Engineer: What surface of the target does the binder cover?

Analyst: A patch of helix, strand and loop on a DUF427 domain-containing protein from Alcanivoracaceae, where prolines and aromatic rings lie among charged side chains. The structures and binding outcomes here are all predictions from modeled complexes, not measurements.

Engineer: The target sequence is: MKAIWQGHVLAASNHVIFMGGQHFFPPESVRRNFLVPSERRTRDDWRGEICYFHLQSEDRQITDAAWYYPAPVDDVAAISGYIAFGEGVVIGH

The starting nanobody, numbered straight along its chain, is: DVQLQASGGGSVQAGGSLRLSCVASQNTDSFFLLGWYRQVPGSQRERVALIVFDNINYAGSVEGRFTISRDNAKNSIYLQMNNLKPEDSAVYYCRAMGSRDYWGQGTQVTVSS

The predicted pose of the binder on its target:
């Protein structure tokens, strides 16, 4: 499974977790050169705190378009540190 | 298999300082997430300070007071905690996550007013 943005492969893995309508990629499968730290923090009502990255290429940025749960609640502990991608990213095989 | 040994906790008066250390049994260069969490009994673990894809990420409650650092030659991660408050009292856990997820056993920090 791949996450693709503007022809760039952001992540590729056979170990993606599908949860809550979202695809969570193992962090080792993610190409870090597309990720810029964001100061935005939010909280999901039932999964916990969310930390964000911007997606950045040479000429474009999408604000807060990648995120992870640094400390999800026990029920969803499997996605801890996994990266999800937002609108503008195509998920495919 | 990686083992993490956390140390440096103790009792200190409010306004004091402590330095936590976490020593890994092997090189930490392959880990994408390294850092410190804390837990008060009856609560979930919370993020304190992380290095994620080599970028530093602090909880708002500790920013400006705590400093995370790493020493790759010693396979170690540190948390310098300054201007400690009673609210900082917790068990502090180090974490290293790469292809597998590793946690230290924790070190108690107690801050008295």
């Amino acid at each position: 499974m791949k996450a693709i943005w503007q022809g760039h492969v952001l992540a590729a893995s056979n170990h993606v977790i599908f949860m809550g309508g979202q695809h969570f990629f193992p962090p080792e499968s993610v190409r870090r050169n597309f990720l810029v730290p964001s100061e935005r923090r939010t909280r999901d009502d039932w999964r916990g705190e969310i930390c964000y990255f911007h997606l950045q290429s040479e000429d474009r940025q999408i604000t807060d378009a990648a995120w992870y749960y640094p400390a999800p609640v026990d029920d969803v502990a499997a996605i801890s540190g996994y990266i999800a991608f937002g609108e503008g990213v195509v998920i495919g095989h | 298999d990686v083992q993490l040994q956390a140390s440096g906790g103790g009792s200190v008066q409010a306004g004091g300082s402590l330095r936590l250390s976490c020593v890994a049994s092997q090189n930490t260069d392959s880990f994408f997430l390294l850092g410190w969490y804390r837990q008060v009994p009856g609560s979930q673990r919370e993020r304190v300070a992380l290095i994620v894809f080599d970028n530093i990420n602090y909880a708002g409650s500790v920013e400006g007071r705590f400093t995370i650092s790493r020493d790759n030659a010693k396979n170690s991660i540190y948390l310098q905690m300054n201007n400690l408050k009673p609210e900082d009292s917790a068990v502090y856990y180090c974490r290293a996550m790469g292809s597998r997820d590793y946690w230290g056993q924790g070190t108690q920090v107690t801050v008295s007013s």

Each mutant builds on the template, meaning the best design so far. What does V52I+N57G do to the strength of the complex?

Analyst: It is predicted to weaken it greatly. In the binder's CDR2, V52 rests against target F53 and Y68, while N57 hydrogen-bonds to target R41 and Y68. Isoleucine may crowd the rings, and glycine has no side chain to make those bonds. The mutant has no reliable placement on the target.

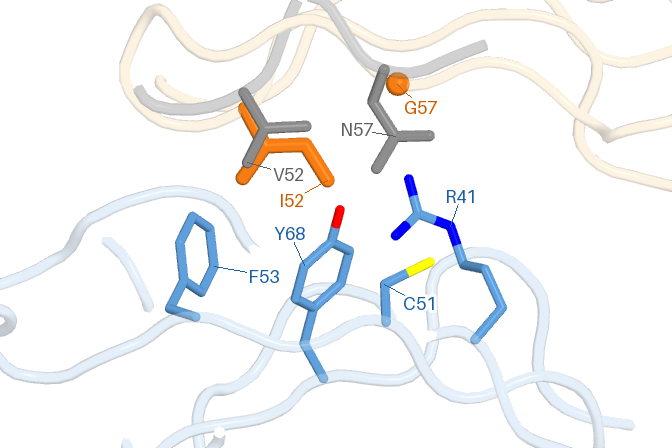
V52I+N57G near target R41, C51, F53 and Y68, with old side chains gray, new ones orange and target residues blue. These views use one predicted model apiece and draw its polar contacts as dashes; the text counts only contacts that most of the models share.

Engineer: Is V52A+M97L a stronger binder than the template, or a weaker one?

Analyst: A much weaker one, as modeled. Alanine would cover less of the target's aromatic pair. In CDR3, binder M97 lies across target P27, S80, G81 and Y82, which branched leucine may not reach. The docking is uncertain, and either change could be responsible.

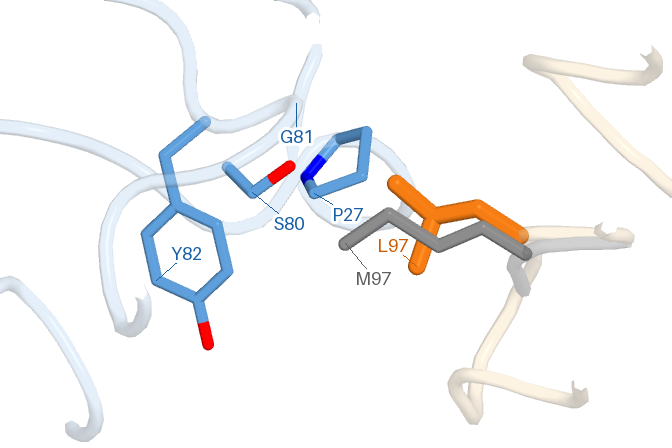
M97L beside target P27, S80, G81 and Y82.

Engineer: Can I order V52T+S99Y without worrying about losing binding?

Analyst: No, binding is predicted to drop sharply. Threonine keeps valine's shape but brings a hydroxyl to a nonpolar contact. Binder S99 in CDR3 only grazes target E28, and tyrosine needs far more room. No dependable complex emerges to separate those explanations.

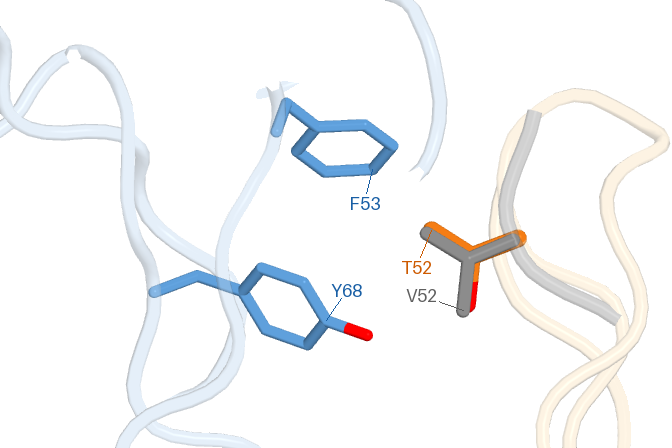
V52T laid onto the template's pose, with target F53 and Y68.

Engineer: Is the effect of F32I+N57W on affinity enhancing, neutral or detrimental?

Analyst: Strongly detrimental, by prediction. Binder F32 in CDR1 leans on target P27, a ring-to-ring contact that isoleucine cannot copy. Tryptophan replaces the small hydrogen-bonding amide of binder N57 with a bulky ring. Either could explain why the mutant finds no settled position.

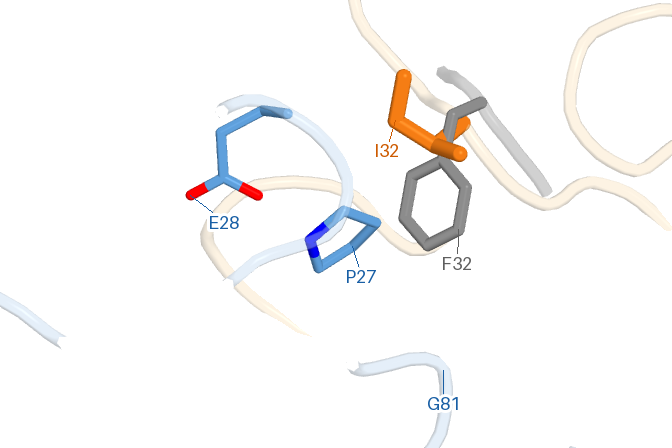
F32I near target P27, E28 and G81.

Engineer: Does F32P+F53W retain, exceed or fall short of the template's binding?

Analyst: It falls far short in the model, with no trustworthy docking. Binder F53 in CDR2 nestles among target P27, V30, R32, L35, F53 and I83, a mostly nonpolar hollow that tryptophan may overfill. Proline also removes the neighboring aromatic ring and constrains CDR1.

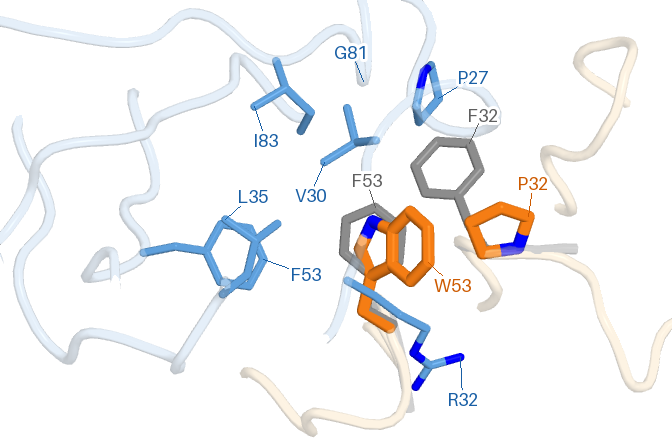
F32P+F53W laid onto the template's pose, among target P27, V30, R32, L35, F53, G81 and I83.

Engineer: Does N55T+S99T hold on to the target more tightly?

Analyst: Seemingly not; its predicted grip loosens. Binder N55 in CDR2 touches target P37, and binder S99 skims target E28. Both threonines branch next to the backbone, which might disturb these loops, but the placement is too uncertain to tell.

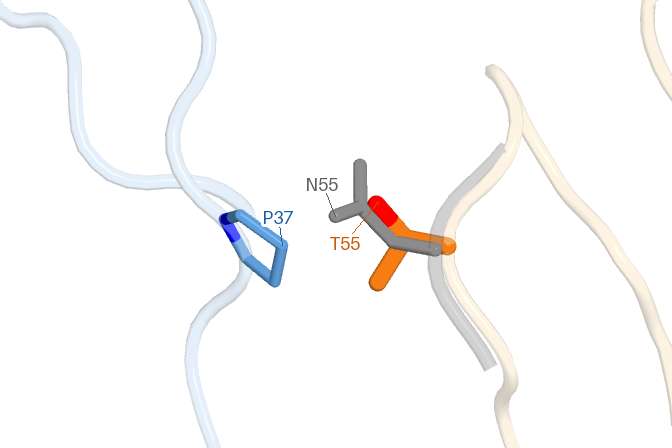
N55T beside target P37.

Engineer: What does F32I+L50I do to the complex?

Analyst: It is expected to weaken it. Again the binder loses its aromatic contact with target P27, while L50 in CDR2, which just brushes target P70, changes its branching. No clear binding mode appears. Both F32I mutants lose ground, though neither isolates that change.

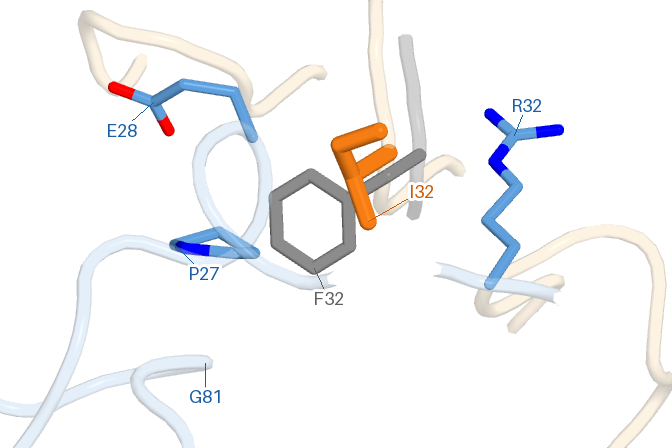
F32I with target P27, E28, R32 and G81.

Engineer: Is T28V+M97L a stronger binder or a weaker one?

Analyst: A stronger one, by prediction, and it becomes the template. Binder position 28 in CDR1 has no steady target contact before or after. L97 keeps target P27 but gives up S80, G81 and Y82. Meanwhile binder F32 gains target I83, framework Q44 reaches target V73, and binder F53 leaves target P27.

The interface may be settling differently, but neither change can take sole credit. Since leucine is acceptable here, V52A looks the likelier problem in the earlier pairing.

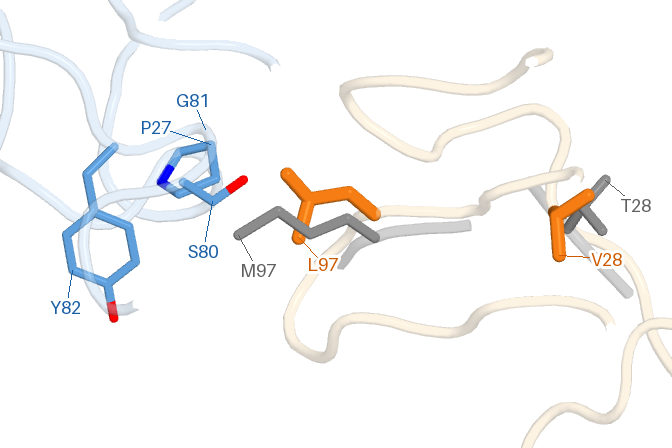
T28V+M97L, with target P27, S80, G81 and Y82.

Engineer: Can I order L50T without risking binding?

Analyst: No, the model expects a steep drop and cannot place the mutant reliably. The light touch of binder L50 on target P70 doesn't explain so large an effect. Leucine may support the binder's own surface in a way that smaller, polar threonine cannot.

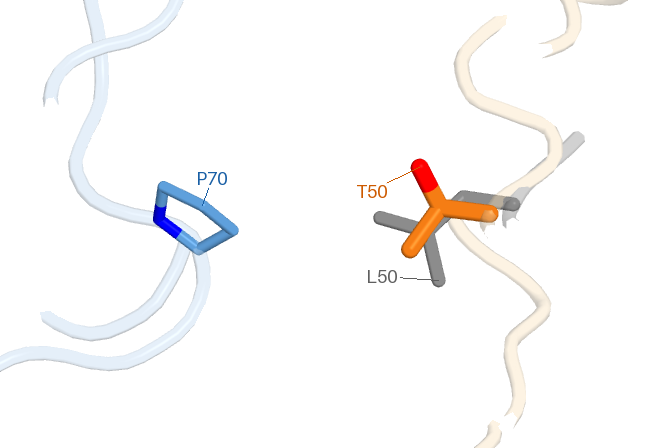
L50T beside target P70.

Engineer: How would you classify the effect of F32M+F53L on affinity?

Analyst: Detrimental, as computed. In this template, binder F32 touches target P27, Y68, G81 and I83; methionine keeps P27 and turns toward E28 and R32. Binder L53 still meets target R32 and F53, but loses L35 and the backbone hydrogen bond to R32. Binder R95 in CDR3 also trades its bond to the backbone of target P70 for one to that of S80. Leucine may fill the hollow less well, though the changes come together.

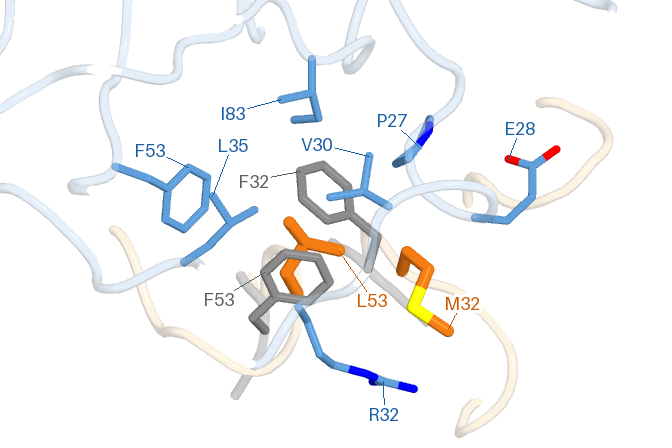
F32M+F53L among target P27, E28, V30, R32, L35, F53 and I83.

Engineer: Does F32P retain, exceed or fall short of the template's binding?

Analyst: It is predicted to exceed it, so it carries forward. Binder P32 touches target P27 and E28, giving up Y68, G81 and I83, while binder F53 regains target P27. Proline may steady CDR1 or give that neighboring ring room. This also points to F53W as the likelier trouble in their pairing, although the template differed.

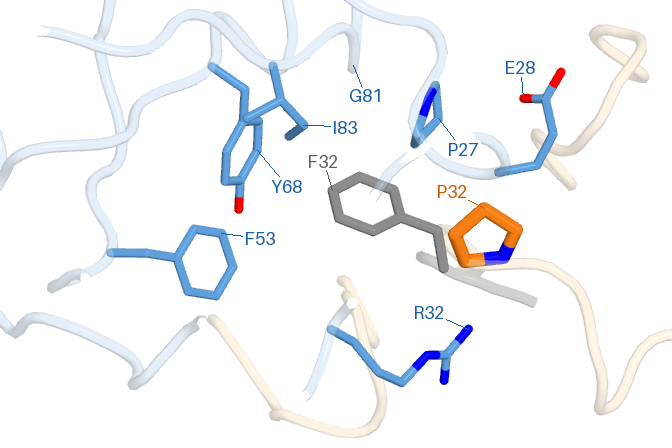
F32P with target P27, E28, R32, F53, Y68, G81 and I83.

Engineer: Does L33T+G98S grip more tightly?

Analyst: Seemingly not; the modeled grip loosens greatly, leaving no definite placement. Binder L33 in CDR1 and G98 in CDR3 only skim target G81 and E28, respectively. Such faint contacts explain little. Losing leucine's nonpolar bulk or glycine's flexibility may reshape the loops.

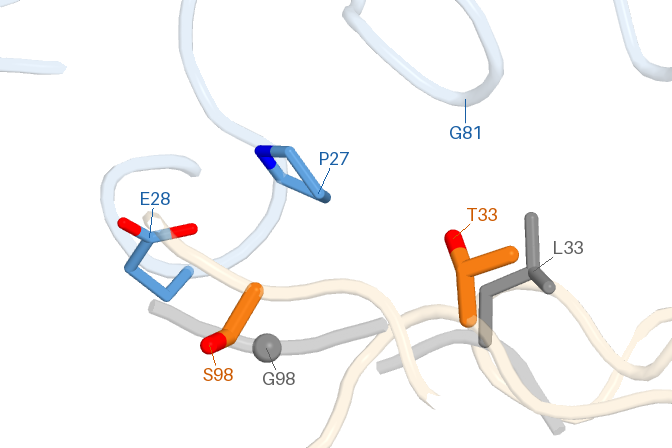
L33T+G98S near target P27, E28 and G81.

Engineer: What does N57M do to the strength of the complex?

Analyst: It weakens it in the prediction. Binder N57 hydrogen-bonds to target Y68, whereas methionine merely rests against that residue. The polar bond seems worth more than the nonpolar contact, which also fits the losses in the glycine and tryptophan mutants.

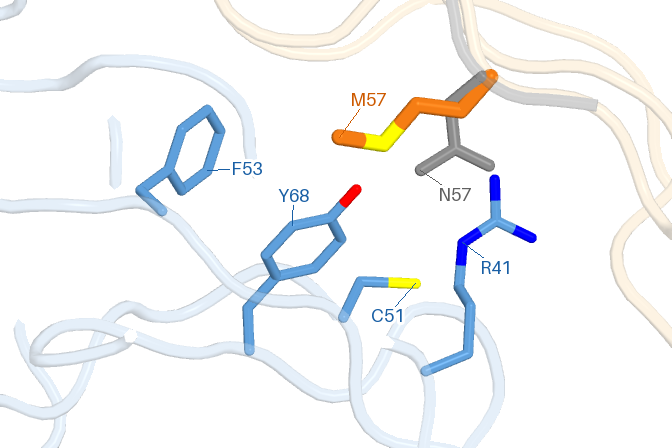
N57M near target R41, C51, F53 and Y68.

Engineer: Is F53W+R95E stronger or weaker than the template?

Analyst: Far weaker, as modeled, with no credible docking. Tryptophan again has to fit the hollow that binder F53 fills. Binder R95 hydrogen-bonds to both the backbone and side chain of target S80, and glutamate is shorter, oppositely charged and unable to donate those bonds.

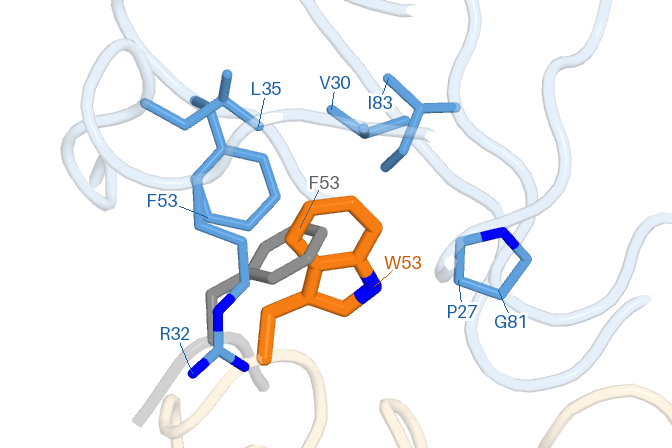
F53W among target P27, V30, R32, L35, F53, G81 and I83.

Engineer: Can I order R95V without losing binding?

Analyst: No, predicted binding falls steeply, and the mutant has no firm position. Valine can neither reach target S80 as arginine does nor hydrogen-bond through its side chain. This change stands alone, so it supports the need for a long donor at binder position 95.

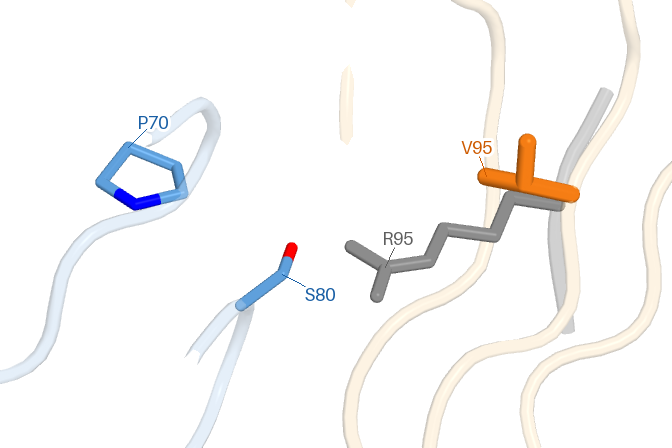
R95V near target P70 and S80.

Engineer: Is P32F+I56P enhancing, neutral or detrimental to affinity?

Analyst: Enhancing, by prediction, making it the new template. The restored binder F32 keeps target P27, leaves E28 and recovers Y68, G81 and I83. Binder F53 regains its backbone hydrogen bond to target R32 while releasing P27, V30 and L35.

Binder position 56 makes no steady target contact as either residue. Yet I56P is all that separates this mutant from the T28V+M97L template, two improvements back. Proline therefore seems to help indirectly, perhaps by stiffening CDR2.

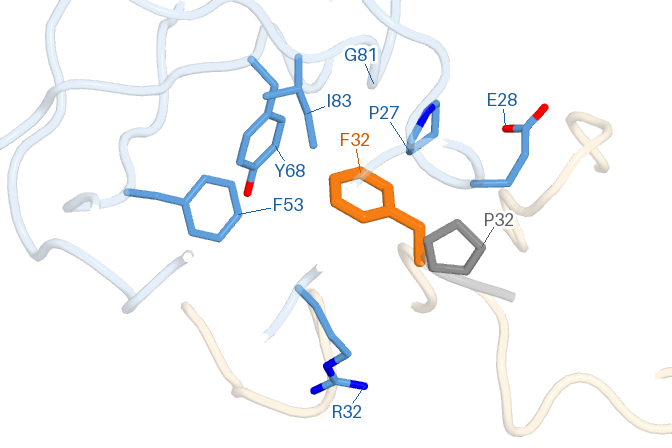
P32F with target P27, E28, R32, F53, Y68, G81 and I83.

Engineer: Does L33V retain, exceed or fall short of that binding?

Analyst: It falls far short in the prediction, and its docking is unresolved. Binder L33 only grazes target Y68, so direct contact is a poor explanation. Valine is still nonpolar, suggesting that leucine's length and shape help support the binding loops.

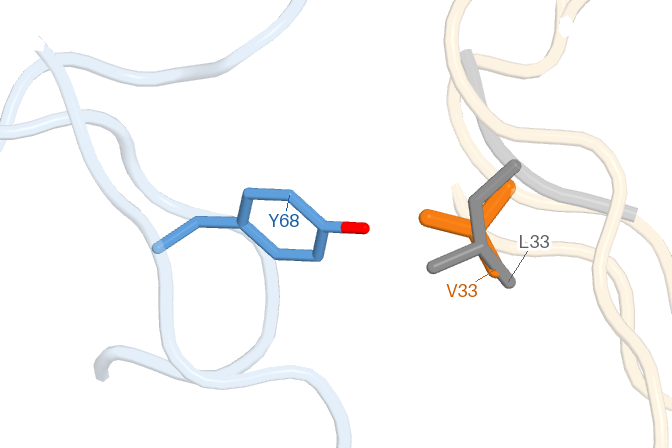
L33V beside target Y68.

Engineer: Does L33G+N55K hold on more tightly?

Analyst: Seemingly not; the computed grip is far looser, without a dependable placement. Glycine removes the binder's L33 side chain entirely, and lysine puts a long, charged group where binder N55 meets target P37. Given L33V, the loss of leucine could be enough, so lysine's effect is unknown.

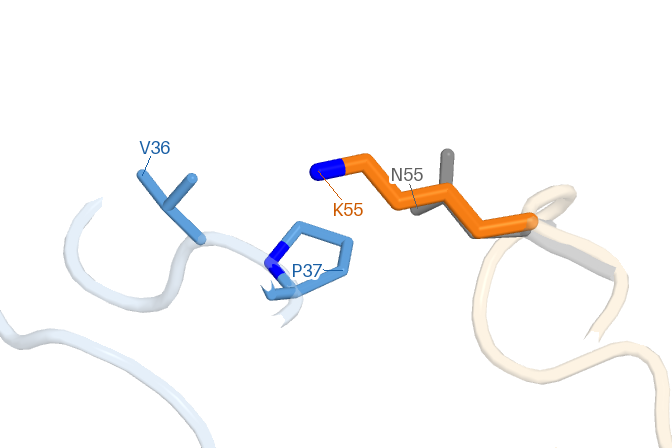
N55K laid onto the template's pose, beside target V36 and P37.

Engineer: Which design is best overall?

Analyst: The one carrying T28V+I56P+M97L, with position 32 back to phenylalanine. It is predicted to bind far better than the start, with a confidently modeled interface.

Its sequence is: DVQLQASGGGSVQAGGSLRLSCVASQNVDSFFLLGWYRQVPGSQRERVALIVFDNPNYAGSVEGRFTISRDNAKNSIYLQMNNLKPEDSAVYYCRALGSRDYWGQGTQVTVSS

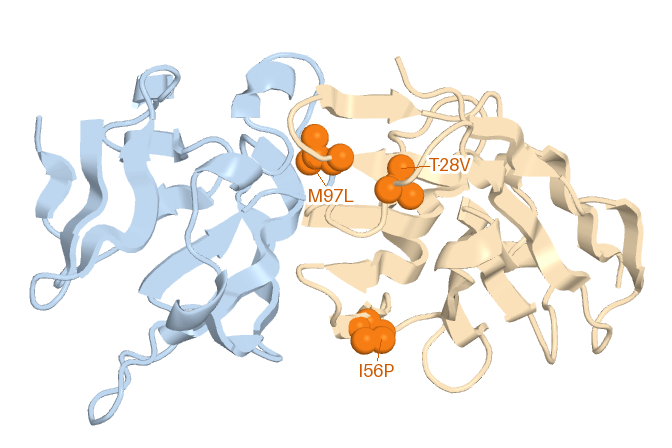
The final complex, with the target pale blue, the binder pale orange and side chains that differ from the start as orange spheres.

Engineer: What does this target want from a binder?

Analyst: The predictions favor nonpolar contacts bordered by polar anchors. Binder F53 sits against target R32, F53 and I83, and binder V52 against target F53 and Y68. Binder position 32 covers target P27 with either phenylalanine or proline, depending on context. For anchors, binder R95 hydrogen-bonds to target S80 and the P70 backbone, as binder Y37 does to that same backbone. Binder R47 and D54 form salt bridges with target E49 and R32, respectively, though these and Y37 are never varied.

The models also favor keeping binder L33 and L50 despite their faint contacts, along with P56 and the V28 and L97 pair. Asparagine remains the safer choice at 57, although its bond is not evident in the final complex. They argue against shortening either of those two supporting leucines or removing the donor at 95. Replacing binder V52 or F53 also looks risky, though that evidence comes only from paired changes.